Designing a minibinder against a high-potential iron-sulfur protein

The target, a high-potential iron-sulfur protein from Gammaproteobacteria: MEPDQSTGEQPTESSAADADADAADAQAGSQDASANETQPKLSEDSPQAKRLAYVHDADDVIASEQPRYEEGQQCTNCQLYQGTPDDEWAGCPLFAGKLVKGTGWCNAYAPRSG

The starting binder, 78 residues long: SFEVEQFVDKPPPGFPFKGDKFRVIVRYDKEKDTYTFDLPDVDFTIEMPREDGRRLLNDPKAFRITMQAAYYALKAAQ

Backbone model:
Amino acid sequence: MEPDQSTGEQPTESSAADADADAADAQAGSQDASANETQPKLSEDSPQAKRLAYVHDADDVIASEQPRYEEGQQCTNCQLYQGTPDDEWAGCPLFAGKLVKGTGWCNAYAPRSG
Amino acid sequence: SFEVEQFVDKPPPGFPFKGDKFRVIVRYDKEKDTYTFDLPDVDFTIEMPREDGRRLLNDPKAFRITMQAAYYALKAAQ
């Protein structure tokens, strides 16, 4: 009576899940998002950008006019930024349909918790 | 369309409007396939594709953070 096989194993570990093909097949015409990443860049002159004091470069923030600004804040470390820090441009829900610059800032900046 | 009321219960430091509340009017436009989030108390509107709007509506914390971030900024600028 030797349970060599019935023990040691996590039978469910059959990473089979991964090998199976579930994902492969998106070739059928990159569906989605016919203009998936080519959204226009937010203009600093747009009404939405002006309302939130958005600038493309956080270094352009005038600290005496923006008391919420603290050095180091920029879109890439904002809770609302929809890209990674490596993305120079990404979405933000406050400016949906437009891309914000990762080095930018606006007065609705929301630090990540902590 | 429907309305959601938001309360400012923990304003950021220096924000003078503790205890404020504001409304967010949510509409869906079938022809554009977009949601709009209107904050009439600060005269601001956010429009986004359906999937983005649904994601925001299905995540109450994200919804609150986004709307309050806009409200804080715009109210303080008044």

The site is mostly loop, including target R68, Q79, P93, L94 and N107 to S113, with R51 and L52 on a helix. The binder meets it mainly with its fourth strand and second helix. Every structure and every change in binding here is predicted, and none is measured. Each design is built on the baseline, the best binder so far, and compared with it.

1. Computed for I65→N and L74→F, both in the second helix: much weaker binding. I65 packs against target Q79, whereas asparagine finds no lasting partner. L74 lies on target R51 and L52, but phenylalanine keeps only R51, and the binder docks differently. Either loss of nonpolar packing could be responsible.

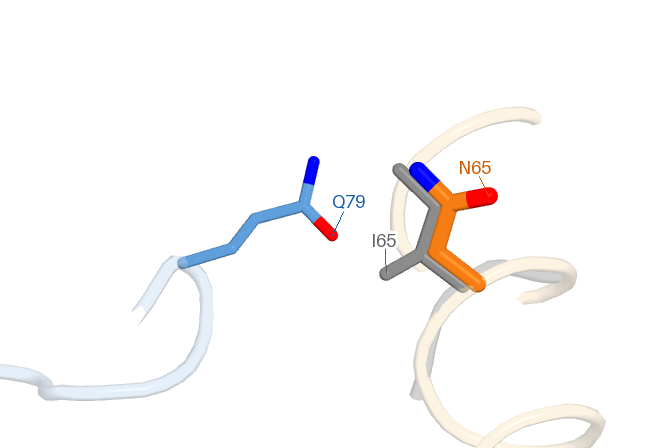
I65→N beside target Q79, with the old side chain in gray, the new one in orange and target residues in blue. Only one of the repeated predictions is pictured each time, with dashes for its possible hydrogen bonds; only those that persist from model to model count as bonds in the text.

2. Predicted binding, given I65→V, Y72→V and A73→R, drops sharply. The binder no longer settles in a reliable position. In the baseline, Y72 only grazes target R68, while A73 sits against target N107 and A108. Arginine may be too long there, and repelled by R68, but the two valines share the suspicion.

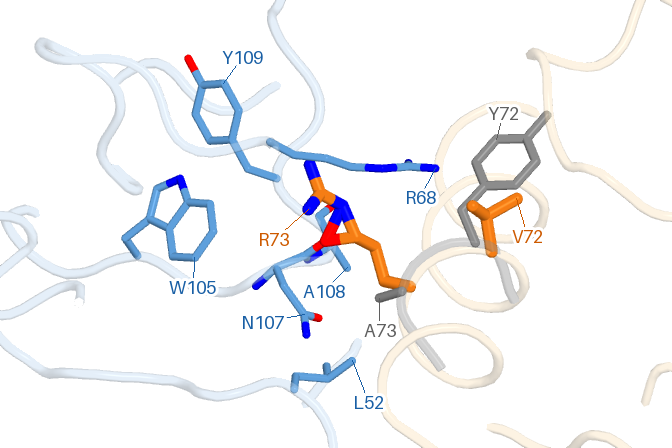
A73→R and Y72→V near target R68, N107 and A108.

3. Provided M48→I, A73→N and L74→N are present, the binder's hold is expected to loosen greatly. No dependable arrangement emerges. M48, on the fourth strand, normally touches target A96, and the helix pair covers target N107, A108, R51 and L52. Burying polar amides in place of alanine and leucine probably costs more than it returns.

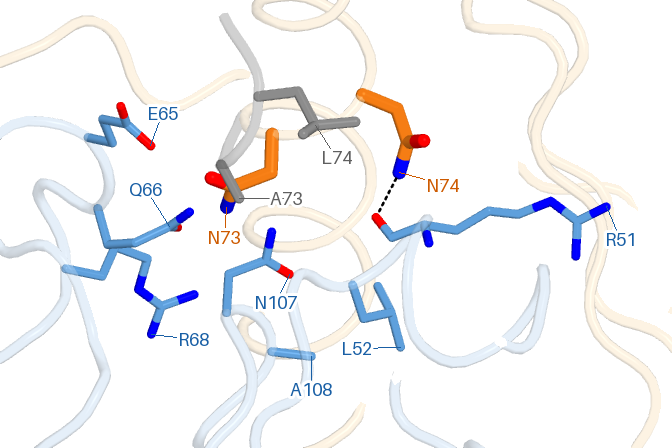
A73→N and L74→N among target R51, L52, N107 and A108.

4. P12→A and A73→V: modelled binding falls below the baseline. Binder loop position 12 has no steady contact either way. Valine keeps target N107 and A108 and also reaches R68, but the binder shifts, so that T66 gains target L94 and F44 leaves target L52. I suspect the branched side chain nudges the helix aside, though losing proline could also loosen the loop.

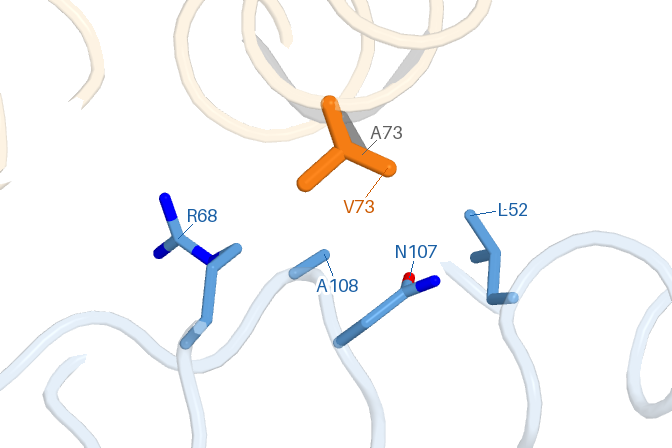
A73→V with target L52, R68, N107 and A108.

5. Here we examine V42→E and D43→E, at the entrance to the fourth strand. Predicted binding is diminished. Both original residues make backbone hydrogen bonds with target R51. As the binder shifts, E42 keeps its bond and E43 barely reaches the arginine. Acid near a positive charge looks attractive, but no salt bridge appears.

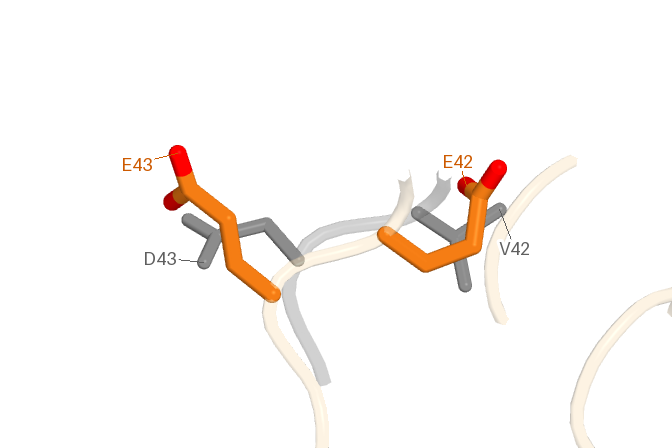
V42→E and D43→E, with no target residue close enough to draw.

6. For I46→V and L74→R, the calculation gives far weaker binding. It finds no convincing complex. I46, on the fourth strand, packs against target L94, and valine has less reach. Arginine at 74 would put a positive charge beside target R51 and a polar group over L52, which seems the harsher change.

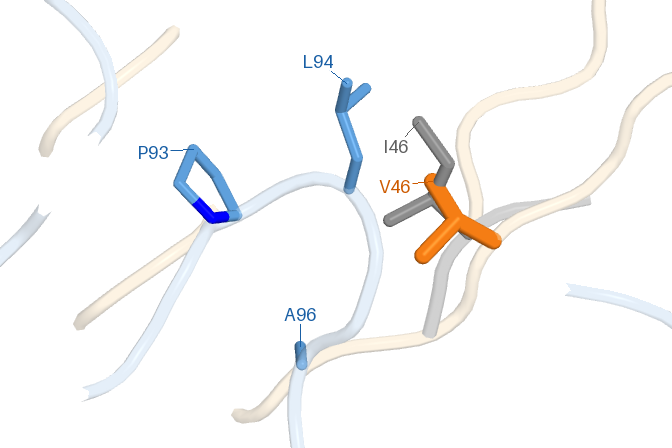
I46→V near target P93, L94 and A96.

7. With T66→N, A70→V and A73→V, predicted binding drops steeply. The binder's placement becomes uncertain. All three lie along the contact face of the second helix: T66 on target P93, A70 just short of target L94 and A108, and A73 on target N107 and A108. Remodelling so much of one face may spoil its fit, but no single change can be blamed.

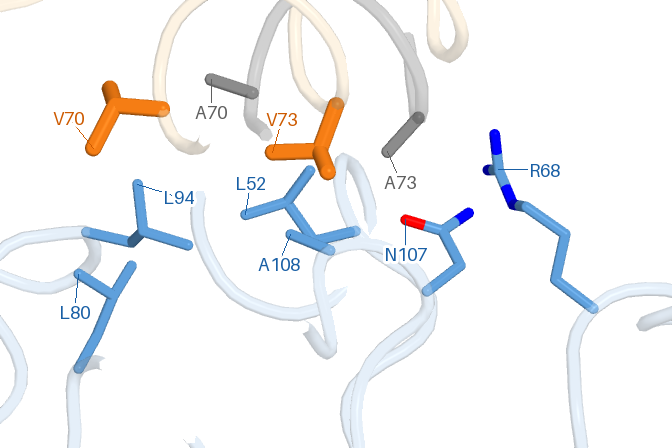
A73→V and A70→V near target L94, N107 and A108.

8. If I46→Q and A73→F are present, the predicted hold loosens greatly. There is no trustworthy docking to inspect. Glutamine would offer an amide to the greasy target L94, and phenylalanine would need far more room against target N107 and A108 than alanine does. Both are plausible mismatches.

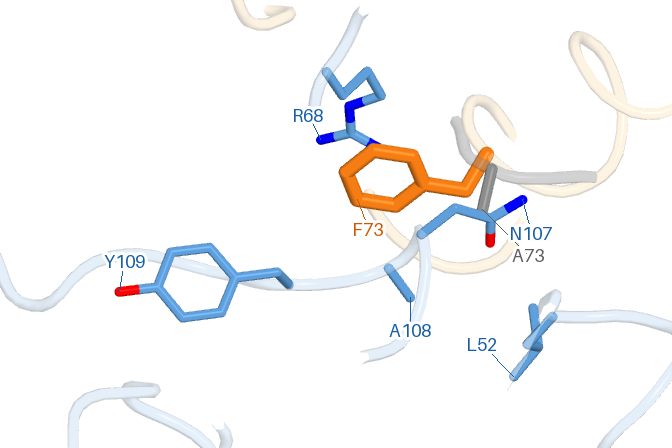
A73→F near target R68, N107 and A108.

9. A70→I and Y72→L: computed binding improves on the baseline. Where alanine only brushed target L94, isoleucine packs against it; position 72 still just grazes target R68. The binder shifts, bringing F44 onto target L94, I46 onto target P93 and P12 onto target R68. It gives up the hydrogen bonds from V42 and D43 to target R51, and F44 leaves target L52. A fuller hydrophobic cluster around L94 probably outweighs those losses, although Y72→L may contribute. Both changes enter the baseline.

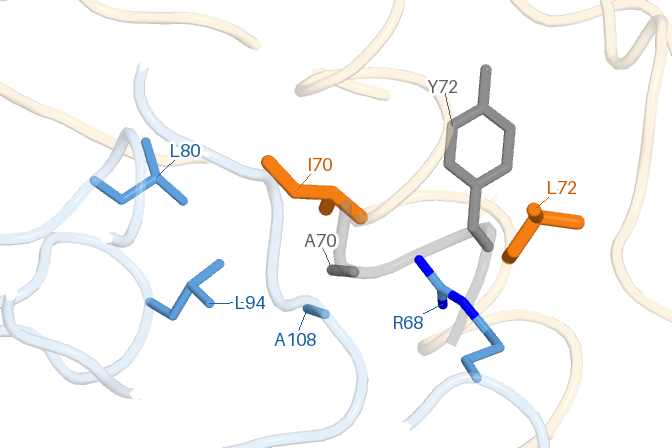
A70→I and Y72→L with target R68, L80, L94 and A108.

10. Next come F15→Y, R55→M and L72→F. Modelled binding is greatly diminished. R55, in the first helix, sits near the like charge of target R112, so methionine might have brought relief, yet no reliable complex forms. F15 lightly touches target P67 and R68, and L72 grazes R68. These contacts do not explain the loss.

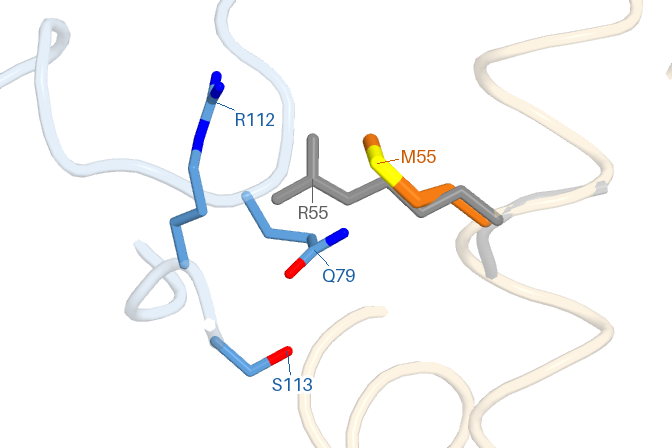
R55→M near target Q79, R112 and S113.

11. Computed for E5→S, Q6→F and N58→D: tighter binding. Positions 5 and 6 are in the first strand and 58 is in the first helix, and none touches the target steadily before or after. The gain may come indirectly, through the binder's own fold, but the contacts cannot tell us. All three are carried into the baseline.

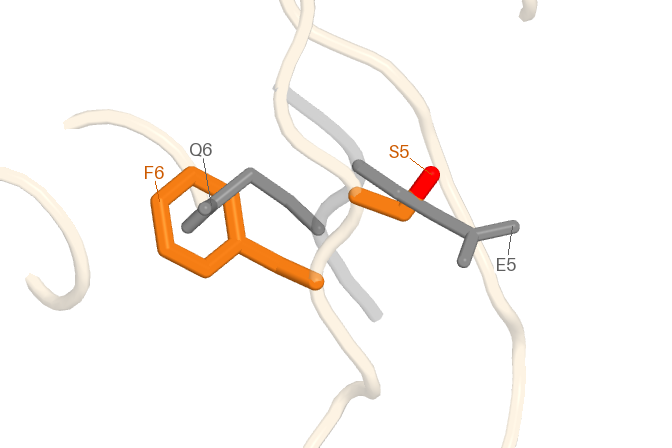
Q6→F and E5→S, with no target residue within drawing range.

12. Given L56→E, A62→F and A73→V, expected binding falls a long way. The binder finds no consistent seat. Glutamate replaces a first-helix leucine that packs on target Q79, while phenylalanine adds bulk where A62 skims target Q79 and S113. Valine again enlarges the residue facing target N107 and A108, so there are several possible causes.

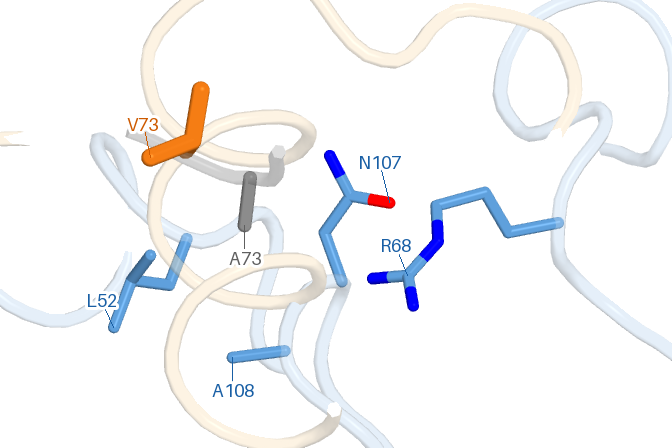
A73→V shown against target L52, R68, N107 and A108.

13. Once S5→E, K18→E and I70→A are in place, the modelled hold loosens considerably. Positions 5 and 18 stay clear of the target. Alanine at 70 only brushes target L94 and A108, and the binder docks differently. This supports a role for isoleucine against L94, though the two added acids may matter too.

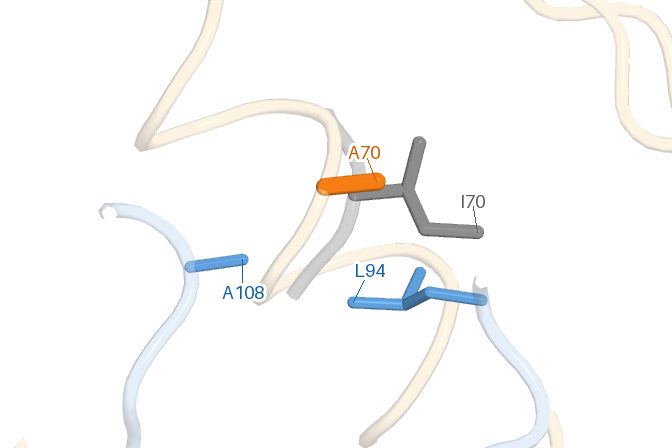
I70→A beside target L94 and A108.

14. I46→M, D52→E and L56→P: predicted binding deteriorates badly. The docking is too uncertain to read. Flexible methionine replaces the isoleucine lying on target P93 and L94, while binder D52 only skirts target Q82. Proline removes the leucine against target Q79 and may also distort the first helix.

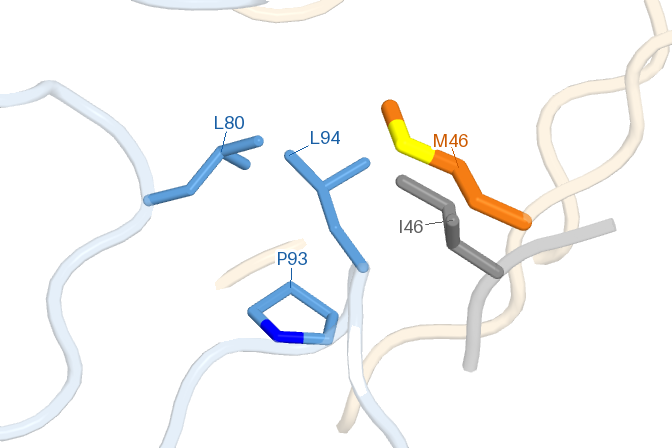
I46→M near target L80, P93 and L94.

15. Now consider I65→K and A69→P. Computed binding is much reduced. I65, by now only grazing target A110 and P111, becomes a lysine with a backbone hydrogen bond to target Q79. Proline packs on target A110 but loses the backbone hydrogen bond from A69 to target R68. The binder shifts and V42 and D43 regain their bonds to target R51, while L56 leaves target Q79 and T66 leaves Q79 and L80. The new hydrogen bonds apparently cannot pay for lost packing and a proline within the helix.

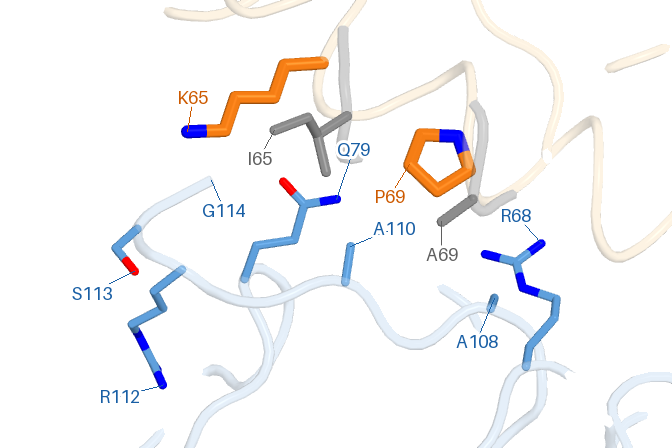
A69→P and I65→K among target R68, Q79 and A110.

16. The prediction for V42→L, D52→N and I70→P is far weaker binding. Leucine at 42 turns a glancing contact with target R51 into a backbone hydrogen bond, and position 52 stays marginal to target Q82. Proline still touches target L94, but the binder shifts. Lacking a backbone NH, proline probably disturbs the helix that carries so much of the interface.

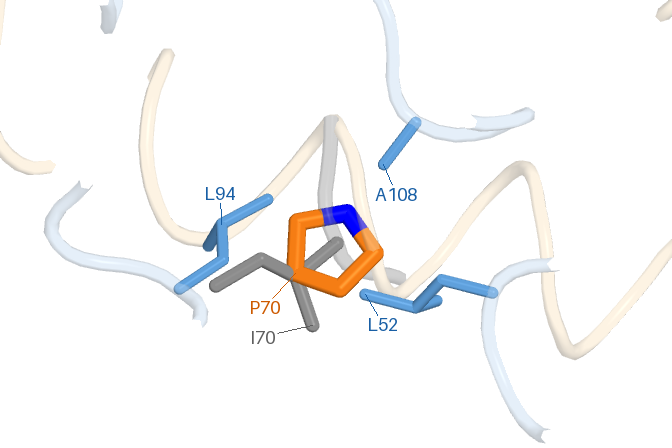
I70→P with target L52, L94 and A108.

17. Predicted binding, given P13→F, G14→Y and A69→W, stays about level. In the binder's loop, position 13 loses its light touch on target P67, while Y14 newly packs on target P67 and R68. Tryptophan trades the backbone hydrogen bond at 69 for packing on target R68 and A110. As the binder shifts, I70 gains target L80 and F15 loses R68. This edge seems to accept large rings, with gains and losses cancelling. The baseline is unchanged.

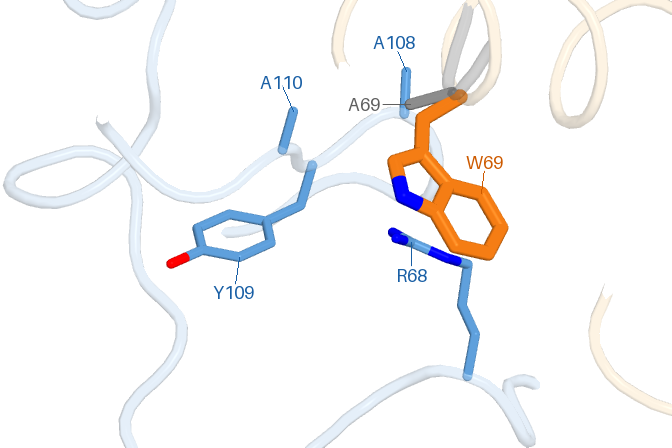
A69→W alongside target R68, A108, Y109 and A110.

18. Provided I65→V, A73→S and A77→W are present, the hold is predicted to loosen markedly. Serine hydrogen-bonds to target N107 in place of alanine's packing. Tryptophan lies on target K50 and R51, where A77 hardly reached R51, and V65 only grazes target R68. The binder shifts: M48, A69 and I70 gain target L80, R68 and A108 respectively, but F15 leaves R68 and T66 leaves target Q79 and L80. Grip at the helix's end may come at the expense of its seating around T66.

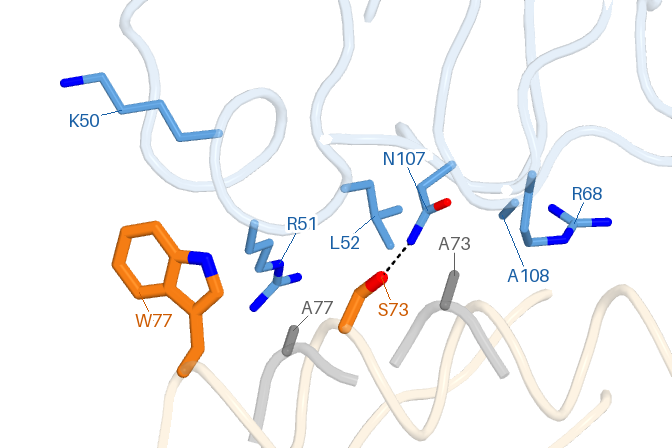
A73→S and A77→W near target K50, R51, N107 and A108.

19. E47→L, A62→P and L74→Q: computed binding falls far below the baseline. No credible complex results. E47 barely meets target P93, and A62 is similarly peripheral to target Q79 and S113, though proline could alter the second helix. Glutamine puts a polar group where leucine covers target R51 and L52, the most direct loss of the three.

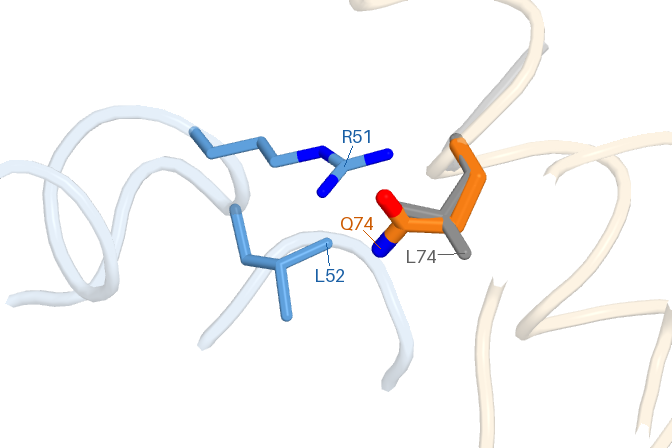
L74→Q facing target R51 and L52.

The best binder overall is design 11, which carries A70→I, Y72→L, E5→S, Q6→F and N58→D. It is predicted to bind far better than the start, with a confidently modelled interface.

Its sequence: SFEVSFFVDKPPPGFPFKGDKFRVIVRYDKEKDTYTFDLPDVDFTIEMPREDGRRLLDDPKAFRITMQAIYLALKAAQ

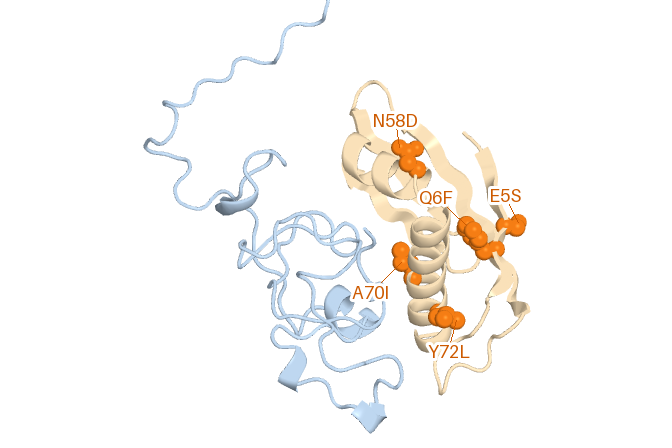
The final complex, with the target pale blue, the binder pale orange and side chains that differ from the start as orange spheres.

The predictions favor a hydrophobic core around target P93 and L94, supplied by binder F44, I46, M48 and I70. Position 70 seems to need enough nonpolar bulk to reach L94 while keeping the helix regular. Along that helix, they favor leucine at 74 over target R51 and L52, a small alanine at 73 against target N107 and A108, and threonine at 66 on target Q79, L80 and A110, with binder L56 also covering Q79. At the rim, binder P12 and F15 pack around target R68, A69 makes a backbone hydrogen bond to it, and D59 hydrogen-bonds to target S113.

The predictions disfavor prolines in the helices, anything larger or more polar at 73, and polar replacements at 46, 56 or 74; even the nonpolar substitutes tried at 46 and 74 appear only in poorer designs. Extra hydrogen bonds to target R51 do not rescue a design, and the like-charge pairing of binder R55 with target R112 is tolerated. Because every design combines changes, these are inferred preferences, and none is established for one residue alone.